Researcher: A tyrosine juts from a target helix, flanked by a lysine and another tyrosine, and our 92-residue minibinder is modelled against it. The target is restriction endonuclease subunit S from Enterococcus, possibly just one domain.

Target: MMNSDFMDTLLDGVEVEWVPLNKVVKTVTAPTKVKKEIYREKGKIPIIDQGITFIAGYTDEDLEPVNEDDYIVFGDHSEHIKYVDFAFIQGADGLKILKSKFANTKYVYYAFVNFYQKELNYKRHWSSAKETLIPIPCPDNPEKSVLLQSFK

Starting binder: MSKMEKLAKKLLKLLMEAKQAQPKEFSILVEVAKEVLEIIEKRPEEKLPEKDKEAIIMMLIVIAVKIRQVGPEGGEKVIEVGKEIIEELESQ

In silico complex, binder last:
Amino acid sequence: MMNSDFMDTLLDGVEVEWVPLNKVVKTVTAPTKVKKEIYREKGKIPIIDQGITFIAGYTDEDLEPVNEDDYIVFGDHSEHIKYVDFAFIQGADGLKILKSKFANTKYVYYAFVNFYQKELNYKRHWSSAKETLIPIPCPDNPEKSVLLQSFK
Amino acid sequence: MSKMEKLAKKLLKLLMEAKQAQPKEFSILVEVAKEVLEIIEKRPEEKLPEKDKEAIIMMLIVIAVKIRQVGPEGGEKVIEVGKEIIEELESQ
């Protein structure tokens, strides 16, 4: 009785708060940025930039990477959105590296990709993208939303 | 094949059909459904870790929200399959 009725209510009557992306994530600053002259086809550390190719190249240079963690990476000019769960070197300016504050990062990634409206014009897009509304179910009680909390 | 694997494959099939009719609306949801299936297939006979259950539930919510916004033909079946997956997760 209660489980079945609760599930029906959860999808139809569940309270979903639509929260701006910039309140769900925090920006991470890459310690090192490299230009394309550094990129190699092989190396110890992958390079992520704004391009459509998921991994733009590699490097063997002794450079401090963005630490291994779950990230959402947004290209401020390209509007490409990537999910990255490994240590990497930032390859270009205009990359927004995002980490979820409390929700599962992969969920936030899929929600962002699904609800973000691409502007497709020649400018920096983060000012608009950061306002993308993300659906957060059961936001008023952490105990009720324990399955929705981000864990590492 | 487990019941949850069968449900996840049915979810993917339904979303692939929706994508054929409205590719711009549903291309991302096919990828979401593939991720749900991948999580389940990694541990086909094990209780899923809580973080994996959380990820699946949130992905199913994204799918459900999108289905209700667009209102595609057959969308009720997608919602029903999503509810069945959640029931299986809670029964673990």
């Amino acid at each position: 009785m209660m489980n079945s009725d609760f599930m029906d209510t959860l999808l139809d009557g569940v309270e979903v708060e639509w929260v701006p992306l910039n309140k769900v994530v925090k920006t991470v600053t890459a310690p090192t940025k490299v230009k394309k002259e550094i990129y190699r086809e092989k190396g110890k550390i992958p390079i992520i930039d704004q391009g459509i190719t998921f991994i733009a190249g590699y490097t063997d240079e002794d450079l401090e990477p963005v630490n291994e963690d779950d990230y959402i990476v947004f290209g401020d000019h390209s509007e490409h959105i990537k999910y990255v769960d490994f240590a990497f070197i930032q390859g270009a300016d205009g990359l927004k590296i995002l980490k979820s504050k409390f929700a599962n990062t992969k969920y936030v990634y899929y929600a962002f990709v699904n609800f973000y409206q691409k502007e497709l014009n020649y400018k920096r897009h983060w000012s608009s993208a950061k306002e993308t509304l993300i659906p957060i179910p059961c936001p008023d009680n952490p105990e009720k939303s324990v399955l929705l909390q981000s864990f590492k | 094949m487990s019941k949850m694997e069968k449900l996840a494959k049915k979810l993917l099939k339904l979303l692939m059909e929706a994508k054929q009719a409205q590719p711009k609306e549903f291309s991302i949801l096919v990828e979401v459904a593939k991720e749900v299936l991948e999580i389940i297939e990694k541990r086909p006979e094990e209780k899923l870790p809580e973080k994996d259950k959380e990820a699946i539930i949130m992905m199913l919510i994204v799918i459900a929200v999108k289905i209700r916004q667009v209102g595609p033909e057959g969308g009720e079946k997608v919602i029903e399959v999503g509810k069945e997956i959640i029931e299986e997760l809670e029964s673990q």

Modeller: That is the target's Tyr110, near Lys106 and Tyr107. Every structure and outcome here is computed, not measured. Edited residues always belong to the binder, and the partners they touch belong to the target.

Researcher: Glu54 grazes Leu147, Ser150 and Phe151, while Glu90 has no steady partner. Is predicted binding worse or better with Glu54Ile/Glu90Phe?

Modeller: Worse. The variant has no reliable placement. Both edits trade charge for hydrophobic surface, and neither can be blamed alone.

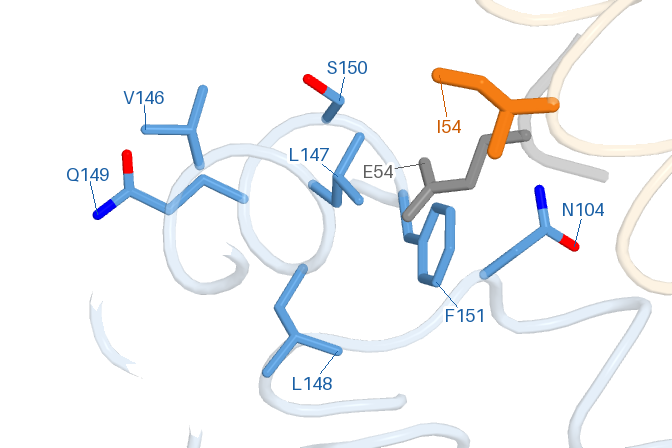
Glu54Ile near Leu147, Ser150 and Phe151, with the old side chain gray, the new orange and target residues blue. Throughout, dashed lines are the polar contacts of just the one model drawn; some don't hold up in repeat predictions, and the text doesn't count them.

Researcher: Arg68 touches Leu11 and hydrogen-bonds to its backbone; Lys83 touches Leu11 and forms a salt bridge with Asp8. Assess whether Arg68Tyr/Lys83Phe damages predicted binding.

Modeller: It does; binding suffers, and the pose is uncertain. Losing those polar links may be the cost.

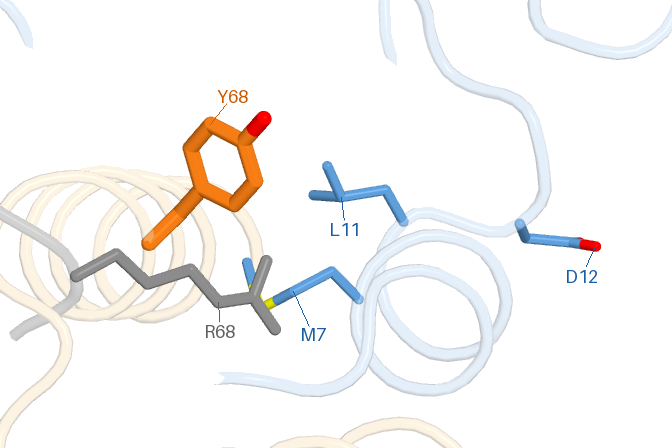
Arg68Tyr near Met7, Leu11 and Asp12.

Researcher: Ile61, on binder helix 3, rests against Pro137. Does Ile61Lys push predicted affinity up or down?

Modeller: Down, with no dependable pose. A charge probably sits badly against proline's nonpolar ring.

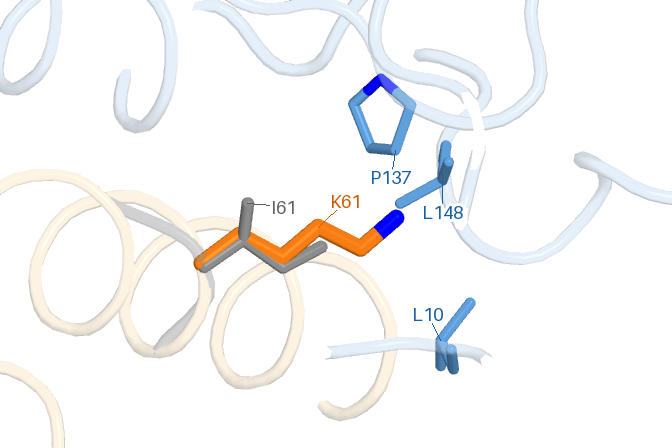
Ile61Lys laid onto the earlier pose, near Leu10, Pro137 and Leu148.

Researcher: Glu50 only brushes Leu147. Is modelled binding worse or better with Glu50Leu?

Modeller: Better, making this the current lead. Leu50 still only brushes Leu147, but the binder shifts: its Lys66 reaches Asn114 and its Ile28 leaves that residue. Local contacts don't explain the gain.

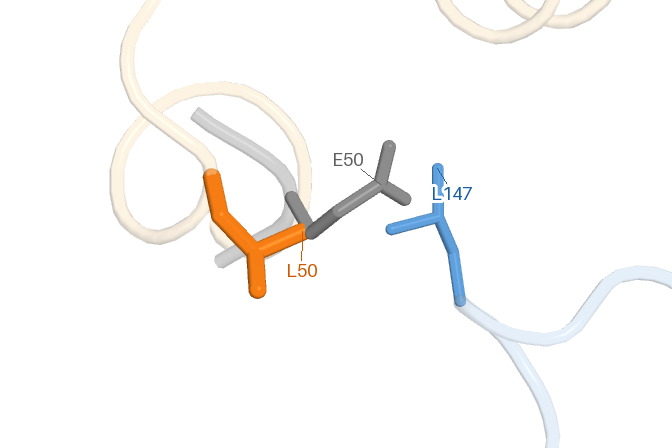
Glu50Leu beside Leu147.

Researcher: Ile61 now touches Met7, Leu11 and Pro137. Assess whether Ile61Lys damages predicted binding in this setting.

Modeller: It does, severely, and no convincing pose emerges. These neighbours are all nonpolar, so lysine would likely bury its charge without compensation.

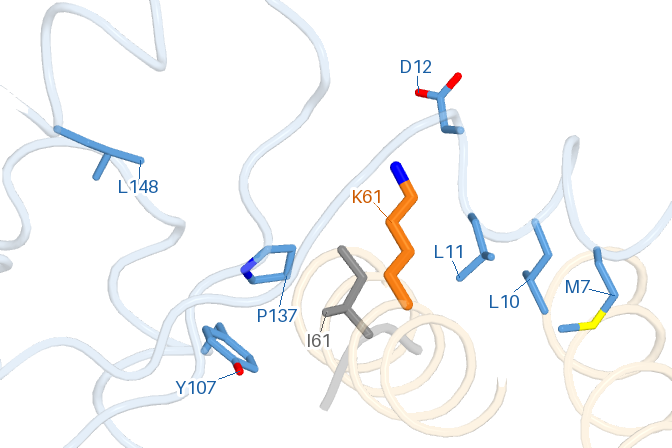
Ile61Lys near Met7, Leu11 and Pro137.

Researcher: Lys66 lies against Asn114. I'd welcome your opinion on whether Lys66Leu pushes expected affinity up or down.

Modeller: Far down, leaving the placement unresolved. Branched, nonpolar leucine may suit that amide less than a flexible chain with a polar tip.

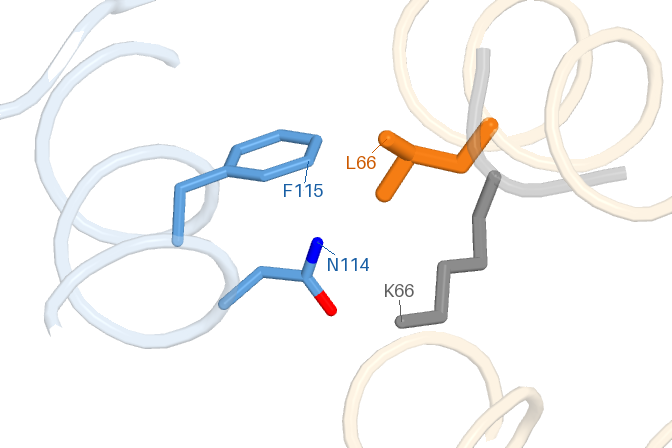
Lys66Leu near Asn114 and Phe115.

Researcher: Glu35, on binder helix 2, forms a salt bridge with Lys106. Is predicted binding worse or better with Glu35Asn?

Modeller: Worse, without a trustworthy pose. Asparagine is shorter and neutral, so it cannot keep the salt bridge, which plausibly explains the decline.

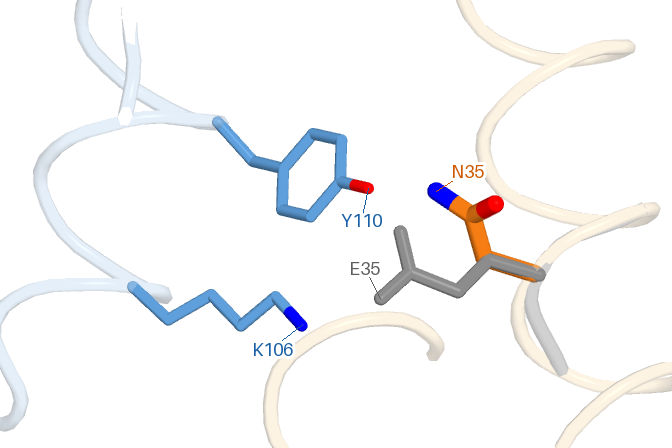
Glu35Asn laid onto the earlier pose, near Lys106 and Tyr110.

Researcher: In the current lead, Arg68 leans on Phe6. Assess whether Arg68Leu damages computed binding.

Modeller: It does; binding suffers, and the docking is uncertain. Arginine's reach or charge may matter, since neither leucine nor the earlier tyrosine supplies both.

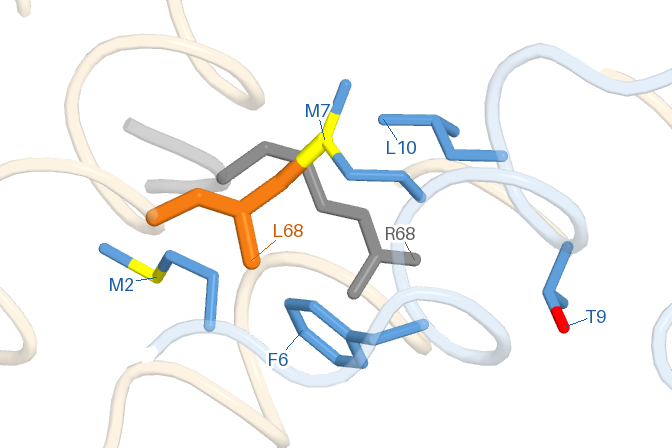
Arg68Leu near Phe6, Met7 and Leu10.

Researcher: Ala55 has no regular partner, and Met58 touches Tyr107. Does Ala55Phe/Met58Gly move predicted affinity up or down?

Modeller: Up, and both edits enter the current lead. Phe55 meets Lys106 and Tyr110, while Gly58 hardly reaches Tyr107. Elsewhere on the binder, Glu54 hydrogen-bonds to Ser150, Ile28 regains Asn114 and Ala64 loses Leu10. Glycine may make room for the ring, though neither edit is tested alone.

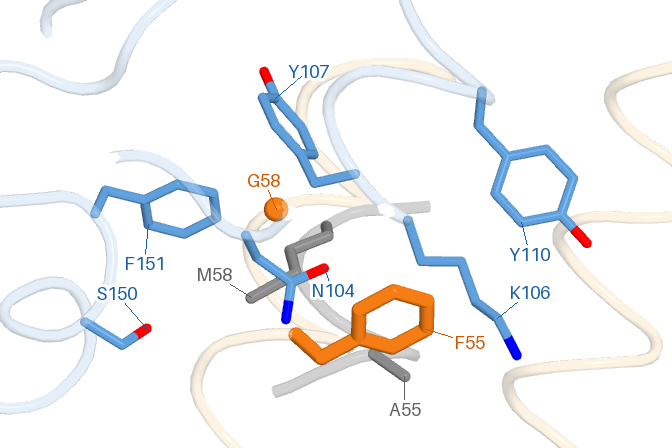
Ala55Phe/Met58Gly near Lys106, Tyr107 and Tyr110.

Researcher: Glu35 now hydrogen-bonds to Tyr110 besides pairing with Lys106. Glu54 touches Leu147 and bonds to Ser150's side chain and backbone. Is predicted binding worse or better with Glu35Met/Glu54Arg?

Modeller: Much worse. Met35 touches both partners but makes no polar bonds. Arg54 adds Phe151 and keeps a Ser150 bond, though not to the backbone. The lost polar links probably outweigh the extra contact, but the edits can't be separated.

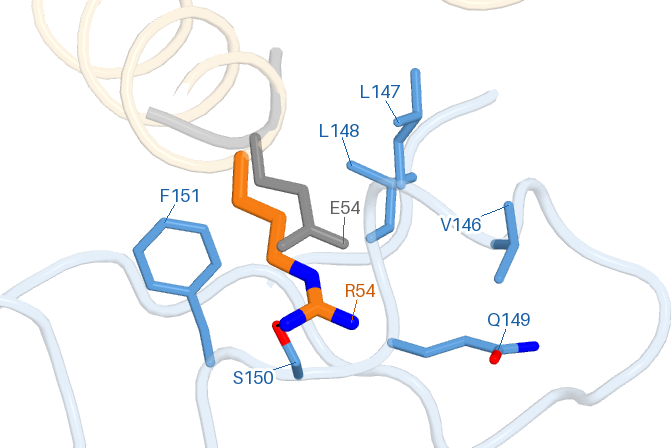
Glu54Arg near Leu147, Ser150 and Phe151.

Researcher: Glu35 retains those bonds in the current lead, where Ile57 lacks a steady partner. Assess whether Glu35Pro/Ile57Val damages modelled binding.

Modeller: It does, badly. Val57 reaches Leu147 and Phe151, but Pro35 merely skims Tyr110, and the binder's Glu54 loses its Ser150 bonds. I suspect the missing salt bridge again, perhaps compounded by proline distorting the helix.

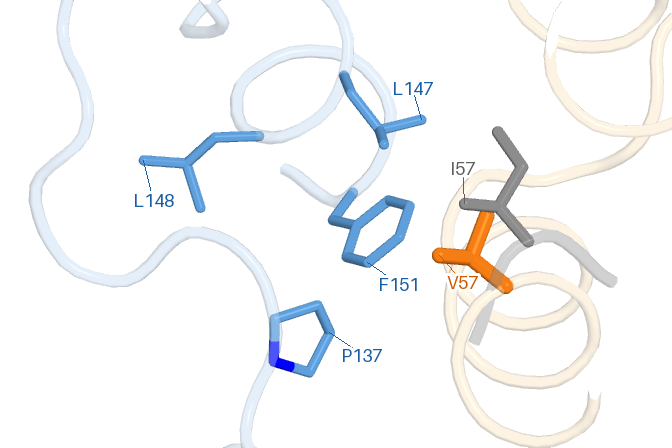
Ile57Val near Leu147 and Phe151.

Researcher: Gln69 grazes Trp18 and Phe115, and Ile86 touches Leu11. What is your view on whether Gln69Glu/Ile86Thr pushes expected affinity up or down?

Modeller: Neither direction, it seems, so the current lead stays. Glu69 brushes Met2 and Phe115, Thr86 brushes Leu11, and the binder's Glu54 loses its bond to Ser150's backbone. Both edited positions look peripheral enough to tolerate polar groups.

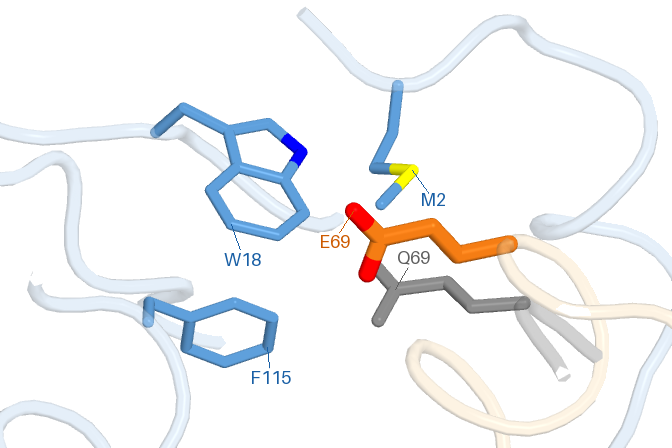
Gln69Glu near Met2, Trp18 and Phe115.

Researcher: Met59 lies against Tyr107 and Tyr110. Is predicted binding worse or better with Met59Leu?

Modeller: Better, so it joins the current lead. Leu59 keeps only Tyr110, while the binder's Phe55 gains Asn104 and Tyr107. The shorter side chain may let that ring settle, outweighing the loss of Glu54's bond to the Ser150 backbone.

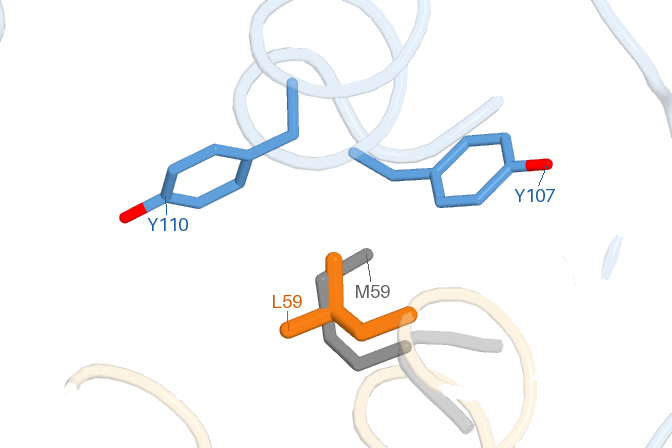
Met59Leu beside Tyr107 and Tyr110.

Researcher: Gln69 now just skims Phe115. Assess whether Gln69Leu damages computed binding.

Modeller: It does; binding suffers. Leu69 contacts Met2 and Phe115, and the binder's Phe55 gains Tyr110, but its Lys66 loses Asn114. That loss may matter more than the added nonpolar contact.

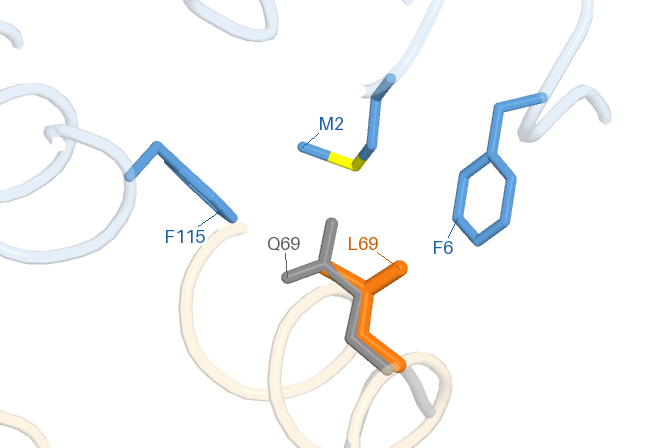
Gln69Leu near Met2, Phe6 and Phe115.

Researcher: Leu29 brushes Asn114, and Ile61 sits among Phe6, Leu11 and Pro137. Does Leu29Phe/Ile61Pro send predicted affinity up or down?

Modeller: Sharply down, with no credible pose. Proline in mid-helix could disrupt both the backbone and the nonpolar fit, although Phe29 may contribute.

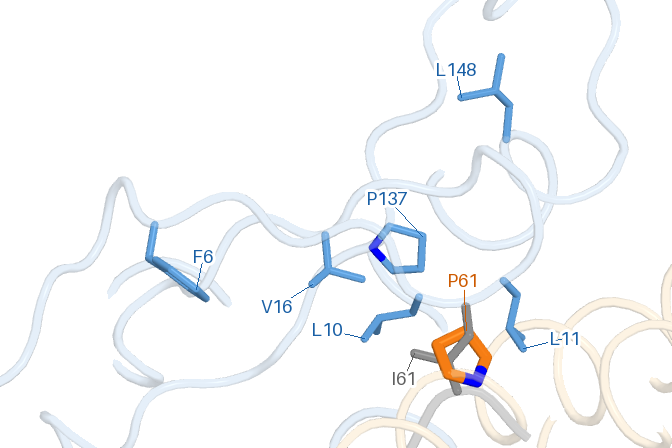
Ile61Pro near Phe6, Leu11 and Pro137.

Researcher: Ile57 now touches Leu147 and Leu148, and Ile61 has the same partners as before. Is modelled binding worse or better with Ile57Asp/Ile61Trp?

Modeller: Far worse, and the complex cannot be placed reliably. Aspartate brings charge to a leucine patch, and tryptophan may overfill its space; either could be responsible.

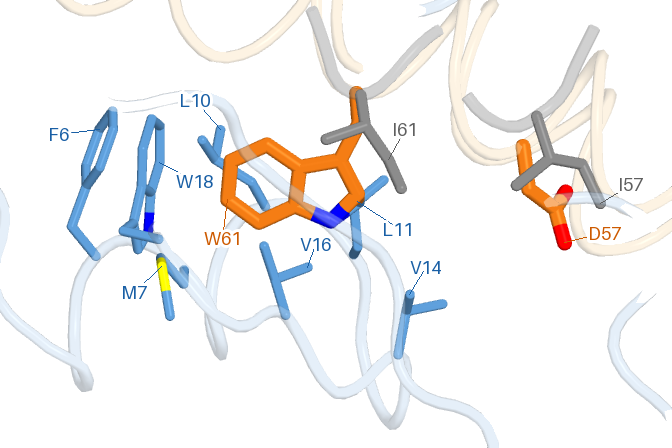
Ile57Asp/Ile61Trp, with Phe6, Leu10, Leu11 and Trp18 among the target residues drawn.

Researcher: Ile28 touches Tyr110, Val113 and Asn114; Val62 touches Tyr107, Ala111 and Asn114. Assess whether Ile28Pro/Val62Leu damages predicted binding.

Modeller: It doesn't; binding improves, and both edits are kept. Pro28 retains Val113 and Asn114, while Leu62 spans Tyr107, Tyr110, Ala111, Phe115 and Pro135. The binder shifts, its Lys66 now hydrogen-bonding to Asn114's backbone and its Leu50 leaving Leu147. Leucine may fill the hollow better, and proline is probably tolerated near the start of a helix, but the credit is shared.

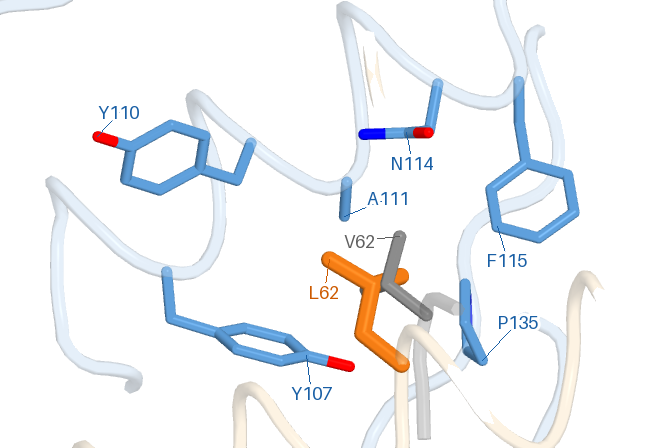
Val62Leu near Tyr107, Tyr110, Ala111, Phe115 and Pro135.

Researcher: Which design comes out best overall?

Modeller: That last one, carrying Ile28Pro/Glu50Leu/Ala55Phe/Met58Gly/Met59Leu/Val62Leu. Its modelled interface is confident, and it is predicted to bind far better than the start.

Final binder: MSKMEKLAKKLLKLLMEAKQAQPKEFSPLVEVAKEVLEIIEKRPEEKLPLKDKEFIIGLLILIAVKIRQVGPEGGEKVIEVGKEIIEELESQ

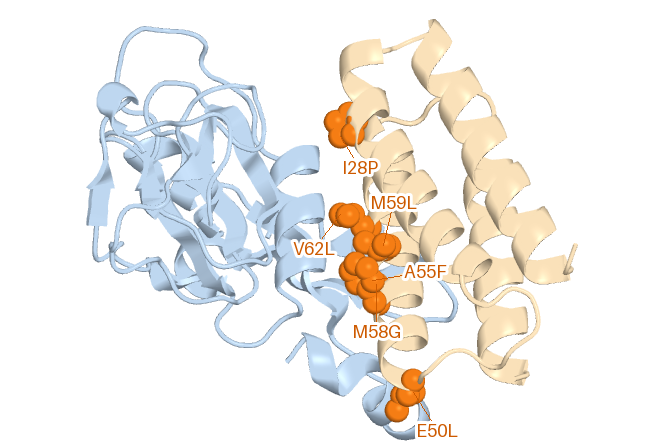
The final complex, target pale blue and binder pale orange, with side chains changed from the start as orange spheres.

Researcher: So what does this target want from a binder?

Modeller: The predictions favor a nonpolar centre supplied mainly by binder helix 3. Phe55, with a small neighbour at 58, and leucines at 59 and 62 cover the target surface around Tyr107 and Tyr110. Ile61 fits against Leu11 and Pro137, and Val65 against Val16, Trp18 and Pro135. From helix 2, Pro28 meets Val113 and Val32 meets Tyr110.

Around that centre they favor polar partners: binder Glu35 for Lys106 and Tyr110, Glu54 for Ser150, and Lys66 for the Asn114 backbone. They disfavor charge at binder position 61, and probably proline or great bulk there, along with removing the acid at 35 or putting leucine at 66, 68 or 69. Position 50 prefers leucine to glutamate, but elsewhere on the rim, extra hydrophobic contact seems a poor trade for a polar side chain.